Designing an antibody against a Halovivax HalOD1 output domain

This site poses a problem of mixed chemistry. The target offers arginines on one helix, aspartates near an exposed tyrosine and proline, and a small nonpolar patch beside a lysine. A binder has to cover the nonpolar surfaces while finding partners for charges of both signs.

The target is a HalOD1 output domain-containing protein from Halovivax, possibly just one domain of it: MTTPTPSTNSHRRDLTMAITDAVADATDSEPLELTPLYEAIDPDALGALFAGRESTGKEITFTYEGRRVTVTDKSQVIVGKEQSV

The starting binder is an antibody Fv with a heavy and a light chain: VH: QVQLVQSGAEVKKTGSSVKVSCKASGYTDDDYYMHWVRQAPGQALEWMGHFFFEADVTKYNDKFKGRVTLTVDRSMSTAYMELSSLRSEDTAMYYCKTTLGPDDYWGQGTMVTVSS VL: DIVMTQSPDSLAVSLGERATINCKSSQSFLNNINGNPILTWYQQKPGQPPKLLIYWYDILQSGVPDRFSGSGSGTDFTLTISSLQAEDVAVYYCQNSYSPPRTFGQGTKVEIK

Here is the predicted structure of the unmutated complex.
Amino acid sequence: MTTPTPSTNSHRRDLTMAITDAVADATDSEPLELTPLYEAIDPDALGALFAGRESTGKEITFTYEGRRVTVTDKSQVIVGKEQSV
Amino acid sequence: QVQLVQSGAEVKKTGSSVKVSCKASGYTDDDYYMHWVRQAPGQALEWMGHFFFEADVTKYNDKFKGRVTLTVDRSMSTAYMELSSLRSEDTAMYYCKTTLGPDDYWGQGTMVTVSS
Amino acid sequence: DIVMTQSPDSLAVSLGERATINCKSSQSFLNNINGNPILTWYQQKPGQPPKLLIYWYDILQSGVPDRFSGSGSGTDFTLTISSLQAEDVAVYYCQNSYSPPRTFGQGTKVEIK
């Protein structure tokens, strides 16, 4: 038997760390040097990705630290290269 | 299961302040926001602001022009909404709620009546 | 601020018939190539707090009957009750749940004709 599925809040906290870590890596920064994630994307929006028992089929794309960040309902974090206008 | 229990009804005079409490039980330390929403009799819902637990940061609906103060007492698992300089149009049901993606929990509401 | 405008303000529908409620936002929720707006629908019965029906504009909350559905894109969203039941008499609100201020529509009262 696997461990119980984490709560919705636990998923959001894990995803927040995954995002900040990925962006810190992409920008050669320490996570604590980044703007707080909640200033770039509402934590409730991230939590909504994990609705119910099933995949929502949703993803969120937003700008954070000058990068396009895409987060999927399977907790995949994709950090784009810094993009010109 | 999360439960939010609010303080009892209040009757206040214009110009005074009210402080509504919202005691949480069944919470984990995973909570990120406590929201406050009000509804005047027969009127639409109105978002007042939120308290973000992770950073002890608040955001307010500018409509209230700094009359709202949101605070938390973590040792009591209780959130507070204080509304100052009360006006008759502040007569409303005041709700606390927490929203965590699909998880949406509301307090029972606190009726605040403001009379001159 | 994003203004949420519902139509109609009230709606009378015969039991078993379809009820349709519209919600229009003053700006698109498609900020920075975000393709999936976070719009929420609530049901409120007299003397009760609001109850979440639909989040992310088209996902039913657990325990909500499947006669409820949501759809929409950009600025135009719809809540549909496919076959109105007596217990569906309520006021329905849409809400911008994407960003503060998290404004609500003015509400649509649904009654039985």

Every structure and binding effect described here is a computed prediction, with no measurement behind it. Residues are numbered sequentially along each chain, not by an antibody scheme. Binder residues are marked heavy or light, and all others belong to the target. Each trial edits the running best, initially the starting design, and is compared with it.

1. What follows from light p.Ile33Phe and light p.Tyr55Lys? Result: The pair is predicted to be harmful. In the starting design, light Ile33 in CDR-L1 rests against Thr61, and light Tyr55 in the framework covers Ala51. The variant cannot be placed reliably, so its contacts are unknown. Phenylalanine may crowd the first spot, or lysine may be a poor cover for alanine's methyl group. Neither edit is kept.

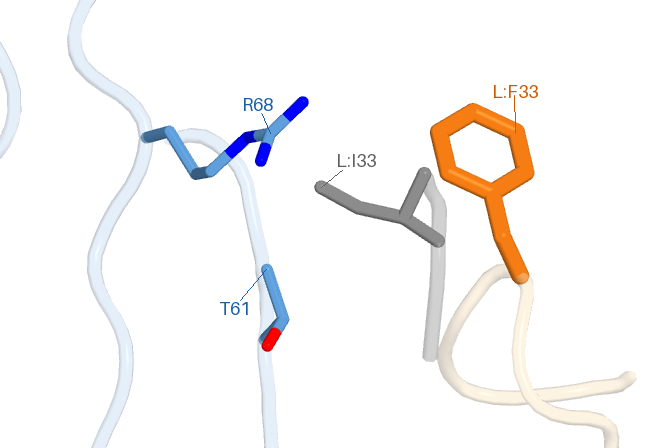
Light p.Ile33Phe near target Thr61 and Arg68, with the variant laid onto the earlier pose, the old side chain gray, the new one orange and target residues blue. Here and below, any dashes link polar atoms that lie close in one sampled model; the text counts only contacts that most of the models share.

2. How does the design respond to heavy p.Asp30Ser, heavy p.Tyr32Trp, light p.Ile33Tyr and light p.Asn36Arg? Result: The set is predicted to be damaging and is dropped. Beforehand, heavy Asp30 and heavy Tyr32 in CDR-H1 hold Arg13 by a salt bridge and hydrogen bonds, respectively. Light Ile33 meets Thr61, and light Asn36 meets Lys58. No dependable complex emerges afterward. Removing an acid near arginine and adding a positive charge near lysine are both plausible costs.

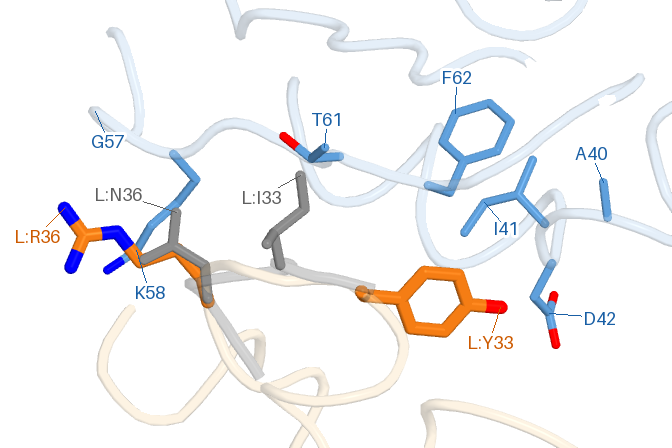
Light p.Ile33Tyr and p.Asn36Arg laid onto the earlier pose, with target residues including Ile41, Lys58 and Thr61.

3. What comes of heavy p.Tyr33Gln, heavy p.Leu100Asp, heavy p.Pro102Ala and light p.Asn31Val? Result: These edits are predicted to be helpful, and all four enter the running best. Heavy Tyr33 lies against Pro43 and Asp44; glutamine still meets Pro43 and hydrogen-bonds to Asp42 and Asp44. In CDR-H3, heavy Leu100 only grazes the arginine-bearing helix, whereas aspartate accepts a hydrogen bond from the Thr8 backbone. Heavy Ala102 keeps proline's contact with Ala51, and light Val31 loses a faint contact with Thr61.

Elsewhere, heavy Asp31 gains a salt bridge to Arg13, while light Arg102 loses its bridge to Asp44. Better pairing of polar groups may explain the gain, though no single edit can take the credit.

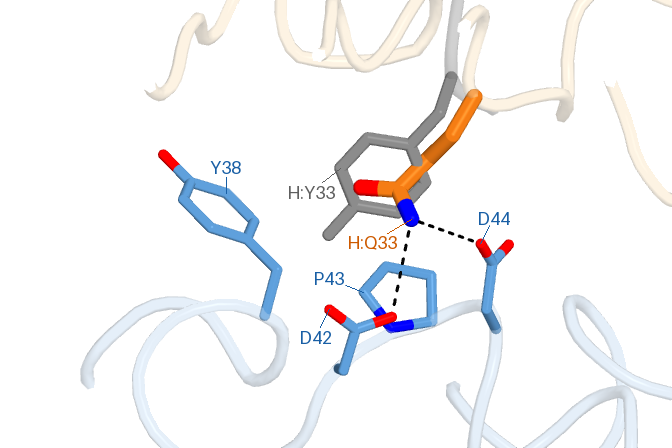
Heavy p.Tyr33Gln with target Tyr38, Asp42, Pro43 and Asp44.

4. What is the effect of heavy p.His35Tyr with light p.Tyr57Trp? Result: The combination is predicted to be very harmful and is discarded. Heavy His35 hydrogen-bonds to Asp44, while light Tyr57 in CDR-L2 only brushes Lys58. Both replacements are larger, and the model finds no trustworthy arrangement for them. Tyrosine may be too long to preserve histidine's bond, but the tryptophan could also be responsible.

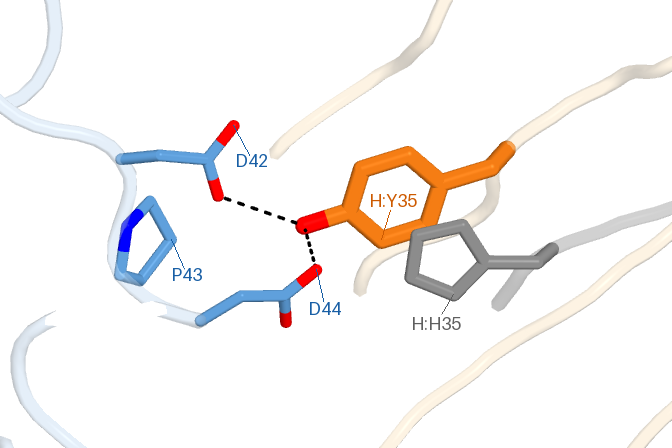
Heavy p.His35Tyr with target Asp42, Pro43 and Asp44.

5. How do heavy p.Phe52Tyr and light p.Pro37Ala fare? Result: The pair is predicted to be advantageous and is carried forward. In CDR-H2, the ring at heavy 52 sits against Tyr38 and Pro43 both before and after gaining its hydroxyl. Light 37 has no lasting target contact in either form, but its neighbors adjust. Light Val31 makes a backbone-to-backbone hydrogen bond with Thr61, light Asn32 bonds to the Glu59 backbone, and light Ile38 reaches Ala48, while light Ile33 leaves Ile60. Removing proline may let CDR-L1 settle along the target strand, although this trial cannot separate the edits.

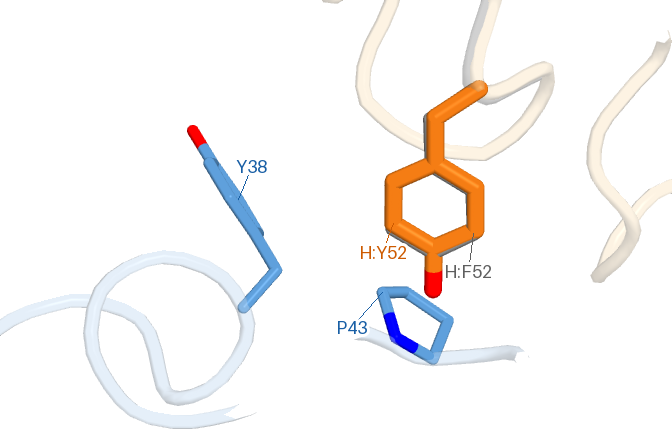
Heavy p.Phe52Tyr with target Tyr38 and Pro43.

6. What does heavy p.Tyr52Phe do alone? Result: This reversal is predicted to be harmful, so tyrosine stays. Phenylalanine retains Tyr38 and Pro43 and also touches Arg12. Heavy Glu54 gains a salt bridge to Arg12, while light Tyr98 loses Ile41. These contacts do not readily explain the decline. Since only the hydroxyl differs, however, it appears to have value, perhaps by giving the ring a polar edge near charged residues.

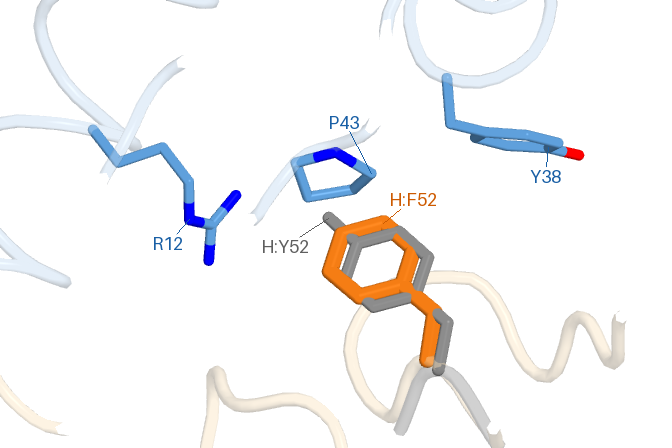
Heavy p.Tyr52Phe with target Arg12, Tyr38 and Pro43.

7. What happens with heavy p.Glu54Asp and heavy p.Gly101Ser? Result: Together they are predicted to be damaging, and the running best stands. Either acid at heavy 54 is only marginally in contact with Arg13. Heavy Gly101 skims Thr8, Gly47 and Ala51, whereas serine makes a backbone hydrogen bond to Thr8. Heavy Tyr52 gains a bond to Asp42, and light Arg102 regains Asp44. However, heavy Asp31 loses its hold on Arg12, and heavy Gln33 its bond to Asp42. The new bonds seem not to repay those lost.

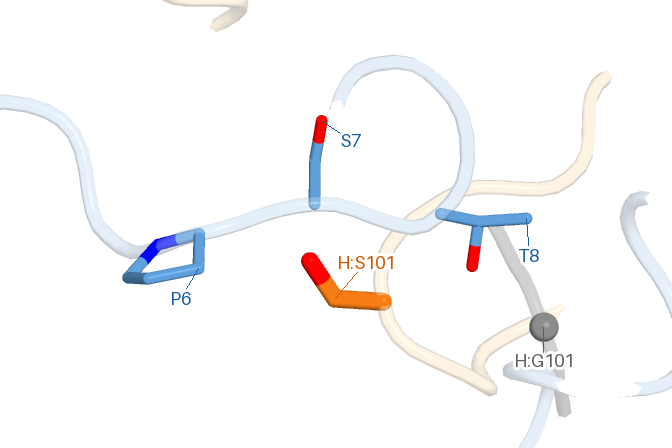
Heavy p.Gly101Ser near target Pro6, Ser7 and Thr8, with the old binder laid onto the new pose.

8. What follows from heavy p.Gly101Asp, light p.Asn36Ser, light p.Ile59Arg and light p.Tyr98Asp? Result: The prediction is that this group is severely damaging, and it is set aside. Heavy Asp101 presses against Thr8, but light Ser36 loses asparagine's faint contact with Lys58. Light Ile59 lies against Thr56 and Lys58, where arginine hardly engages. In CDR-L3, light Tyr98 covers Ile41 and Ala45, while aspartate merely approaches Asp42. The binder shifts on the target. Trading nonpolar contacts for like-charge neighbors is a likely cause.

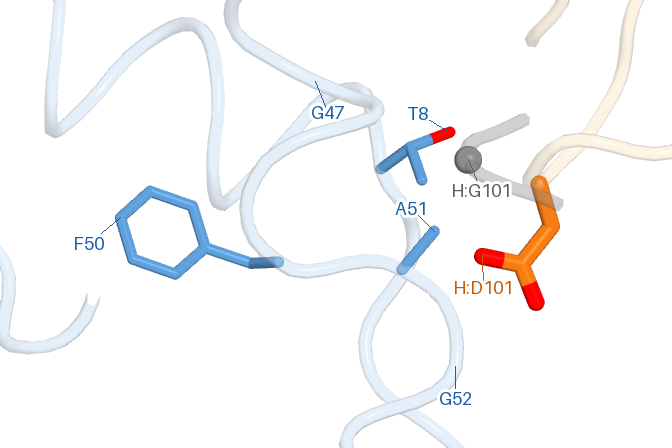
Heavy p.Gly101Asp with target residues including Thr8, Gly47 and Ala51.

9. How does the site take heavy p.Tyr52Trp? Result: This single edit is predicted to be highly damaging and is not kept. Tryptophan meets Tyr38 and Pro43 just as tyrosine does, yet heavy Asp100, in another loop, loses its hydrogen bonds to Thr8. The larger ring may alter how the heavy chain seats. Aromatic character alone is evidently not enough here.

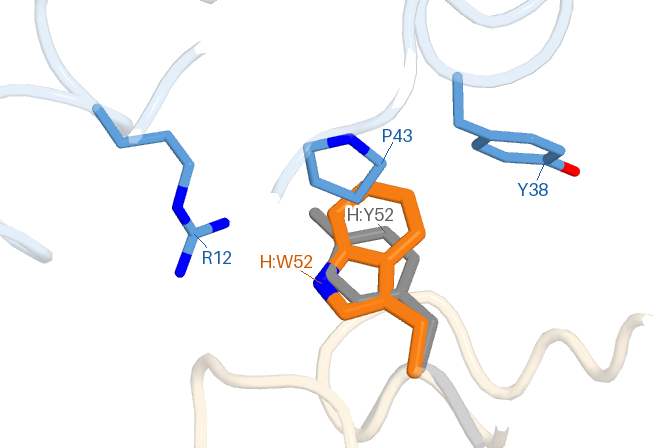
Heavy p.Tyr52Trp with target Arg12, Tyr38 and Pro43.

10. What comes of heavy p.Tyr52Gly with heavy p.Asp100Val? Result: Both are left behind, as the pair is predicted to be very harmful. Glycine gives up the ring's contacts with Tyr38 and Pro43. Valine still touches Thr8, but its side chain cannot form aspartate's hydrogen bonds. Light Val31 also loses its bond to Thr61. A new salt bridge from heavy Lys59 to Glu39 apparently falls short of compensating, and each edit's share of the loss is unknown.

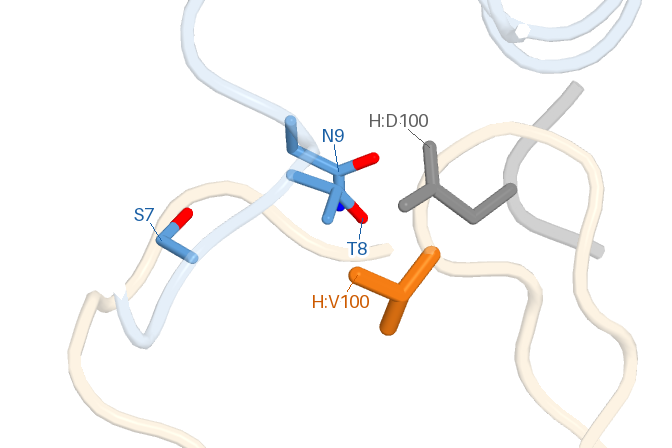
Heavy p.Asp100Val with target Ser7, Thr8 and Asn9.

11. How do heavy p.Asp30Gly, heavy p.Tyr52His, light p.Asn34Gln and light p.Asp58Asn fare? Result: They are predicted to be strongly damaging as a set, and none is retained. In the running best, heavy Asp30 no longer contacts the target steadily, and light Asn34 only grazes Glu59. Heavy Tyr52 covers Tyr38 and Pro43, and light Asp58 forms a salt bridge with Lys58. The variant's placement is too uncertain to read, but shrinking that ring and neutralizing that acid are the likeliest costs.

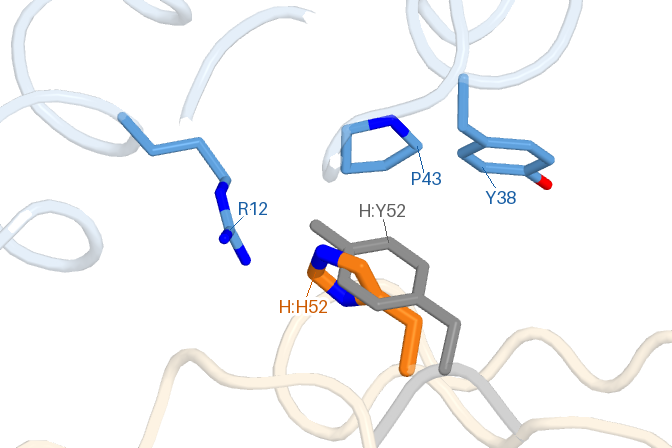
Heavy p.Tyr52His with target Arg12, Tyr38 and Pro43.

12. What does light p.Asn36Asp do alone? Result: The edit is predicted to be helpful and joins the running best. Asparagine makes only glancing contact with Lys58, whereas aspartate lies against it and forms a salt bridge. Light Tyr98 loses Ile41. Because the two side chains are nearly the same shape, the benefit probably comes from charge, with light Asp36 joining light Asp58 around the lysine.

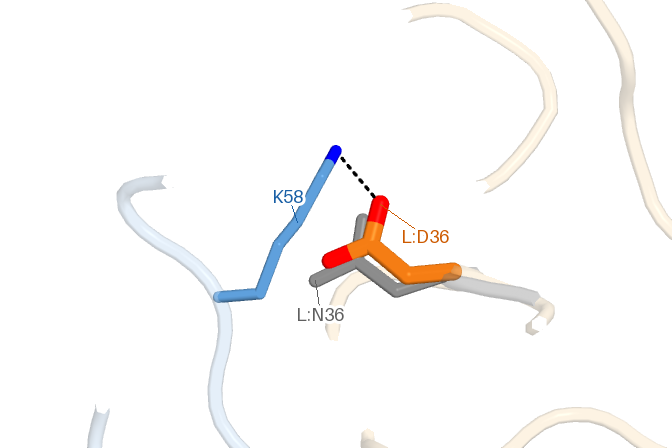
Light p.Asn36Asp with target Lys58.

13. What happens with heavy p.His50Arg and light p.Trp56Glu? Result: A very harmful effect is predicted, and the running best is unchanged. Heavy His50 is at the fringe of Asp42. Light Trp56 spans Ala48, Leu49, Lys58 and Ile60 and hydrogen-bonds to the Ala48 backbone. Although each new charge could complement a nearby target charge, no reliable complex results. Glutamate probably cannot replace the broad nonpolar face of tryptophan, and arginine may add crowding.

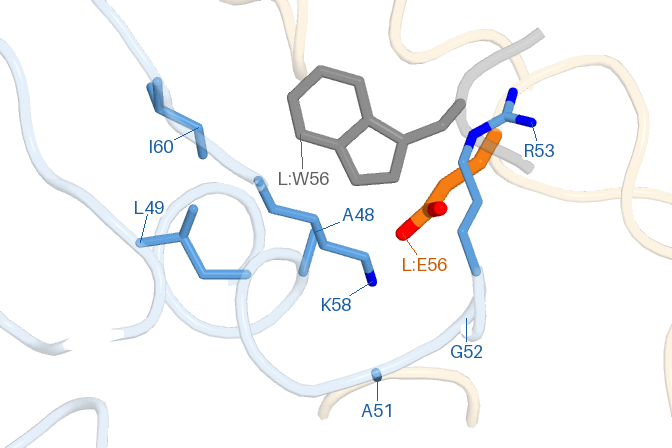
Light p.Trp56Glu with target residues including Ala48, Leu49, Lys58 and Ile60.

14. What is the effect of heavy p.Phe53Ile and heavy p.Asp103Phe? Result: The pair is predicted to be tolerated, with essentially no change, and is not adopted. Heavy 53 has no steady contact in either form. At heavy 103, aspartate has none either, and phenylalanine only brushes Pro6 and Gly52. Heavy Asp100 picks up contact with Ser7. Both edited positions seem too peripheral for these changes to matter much.

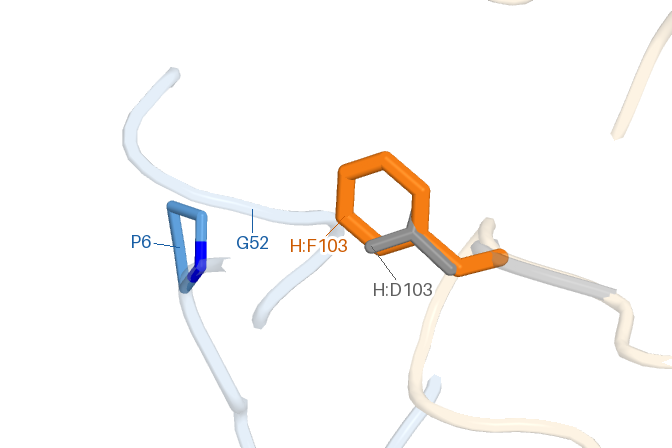
Heavy p.Asp103Phe with target Pro6 and Gly52.

15. What follows from heavy p.Tyr27Trp, heavy p.Asp31Val, light p.Tyr57Ser and light p.Ile59Tyr? Result: The set is predicted to be severely harmful and is dropped. Heavy Asp31 forms salt bridges with Arg12 and Arg13 and a backbone hydrogen bond to Asn9; valine keeps none of these. Heavy 27 and light 57 lose faint contacts with Asn9 and Lys58, respectively. Light 59 trades Thr56 and Lys58 for a slight touch on Arg53. The binder shifts, parting heavy Asp29 from Arg13 and breaking the bonds from heavy Asp100 to Thr8. Loss of the acid at heavy 31 is a plausible but untested cause.

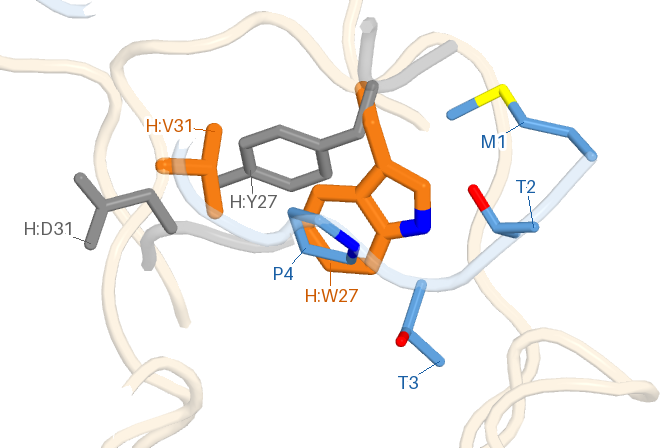
Heavy p.Asp31Val and p.Tyr27Trp near target Met1, Thr2, Thr3 and Pro4, with the old binder laid onto the new pose.

The overall best is the design from trial 12, which also carries the edits of trials 3 and 5. It is predicted to be far better than the start, and its interface is modelled with confidence.

Its sequence is: VH: QVQLVQSGAEVKKTGSSVKVSCKASGYTDDDYQMHWVRQAPGQALEWMGHFYFEADVTKYNDKFKGRVTLTVDRSMSTAYMELSSLRSEDTAMYYCKTTDGADDYWGQGTMVTVSS VL: DIVMTQSPDSLAVSLGERATINCKSSQSFLVNINGDAILTWYQQKPGQPPKLLIYWYDILQSGVPDRFSGSGSGTDFTLTISSLQAEDVAVYYCQNSYSPPRTFGQGTKVEIK

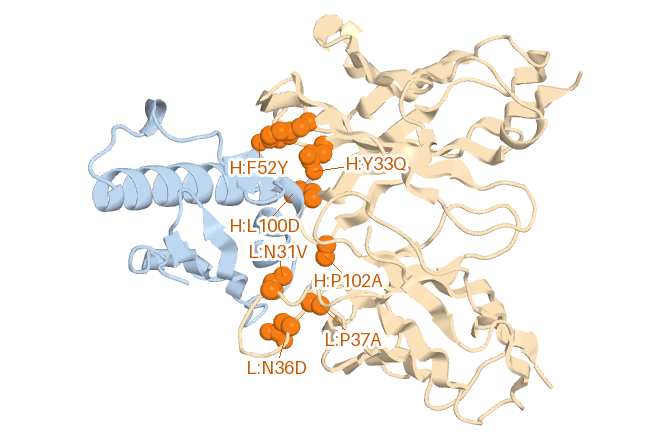
The whole final complex, with the target pale blue, the binder pale orange and side chains that differ from the start as orange spheres.

What does this target want from a binder? The predictions favor acids at heavy 29 and 31 for Arg13 and Arg12, and aspartate at heavy 100 to hydrogen-bond with Thr8 and Asn9. Around Asp42 and Asp44, they favor hydrogen-bond donors, heavy Gln33 and heavy His35, with light Arg102 supplying a positive charge. At heavy 52, tyrosine outperforms phenylalanine and tryptophan; in the final model it covers Tyr38 and Pro43 and hydrogen-bonds to Arg12.

On the light chain, the predictions favor the broad ring of light Trp56 over Ala48, Leu49 and Ile60, flanked by light Ile38, light Tyr55 and light Ile59. Target Lys58 suits acids at light 36 and 58, and the adjoining strand offers backbone bonds to light Val31 and light Asn32.

The predictions argue against extra bulk at heavy 52, charges in place of nonpolar contacts, like charges placed together, and removal of acids that already have partners. Heavy Tyr52 and light Asp36 have the firmest support because they are tested alone; the other preferences are inferred from modelled contacts and grouped edits.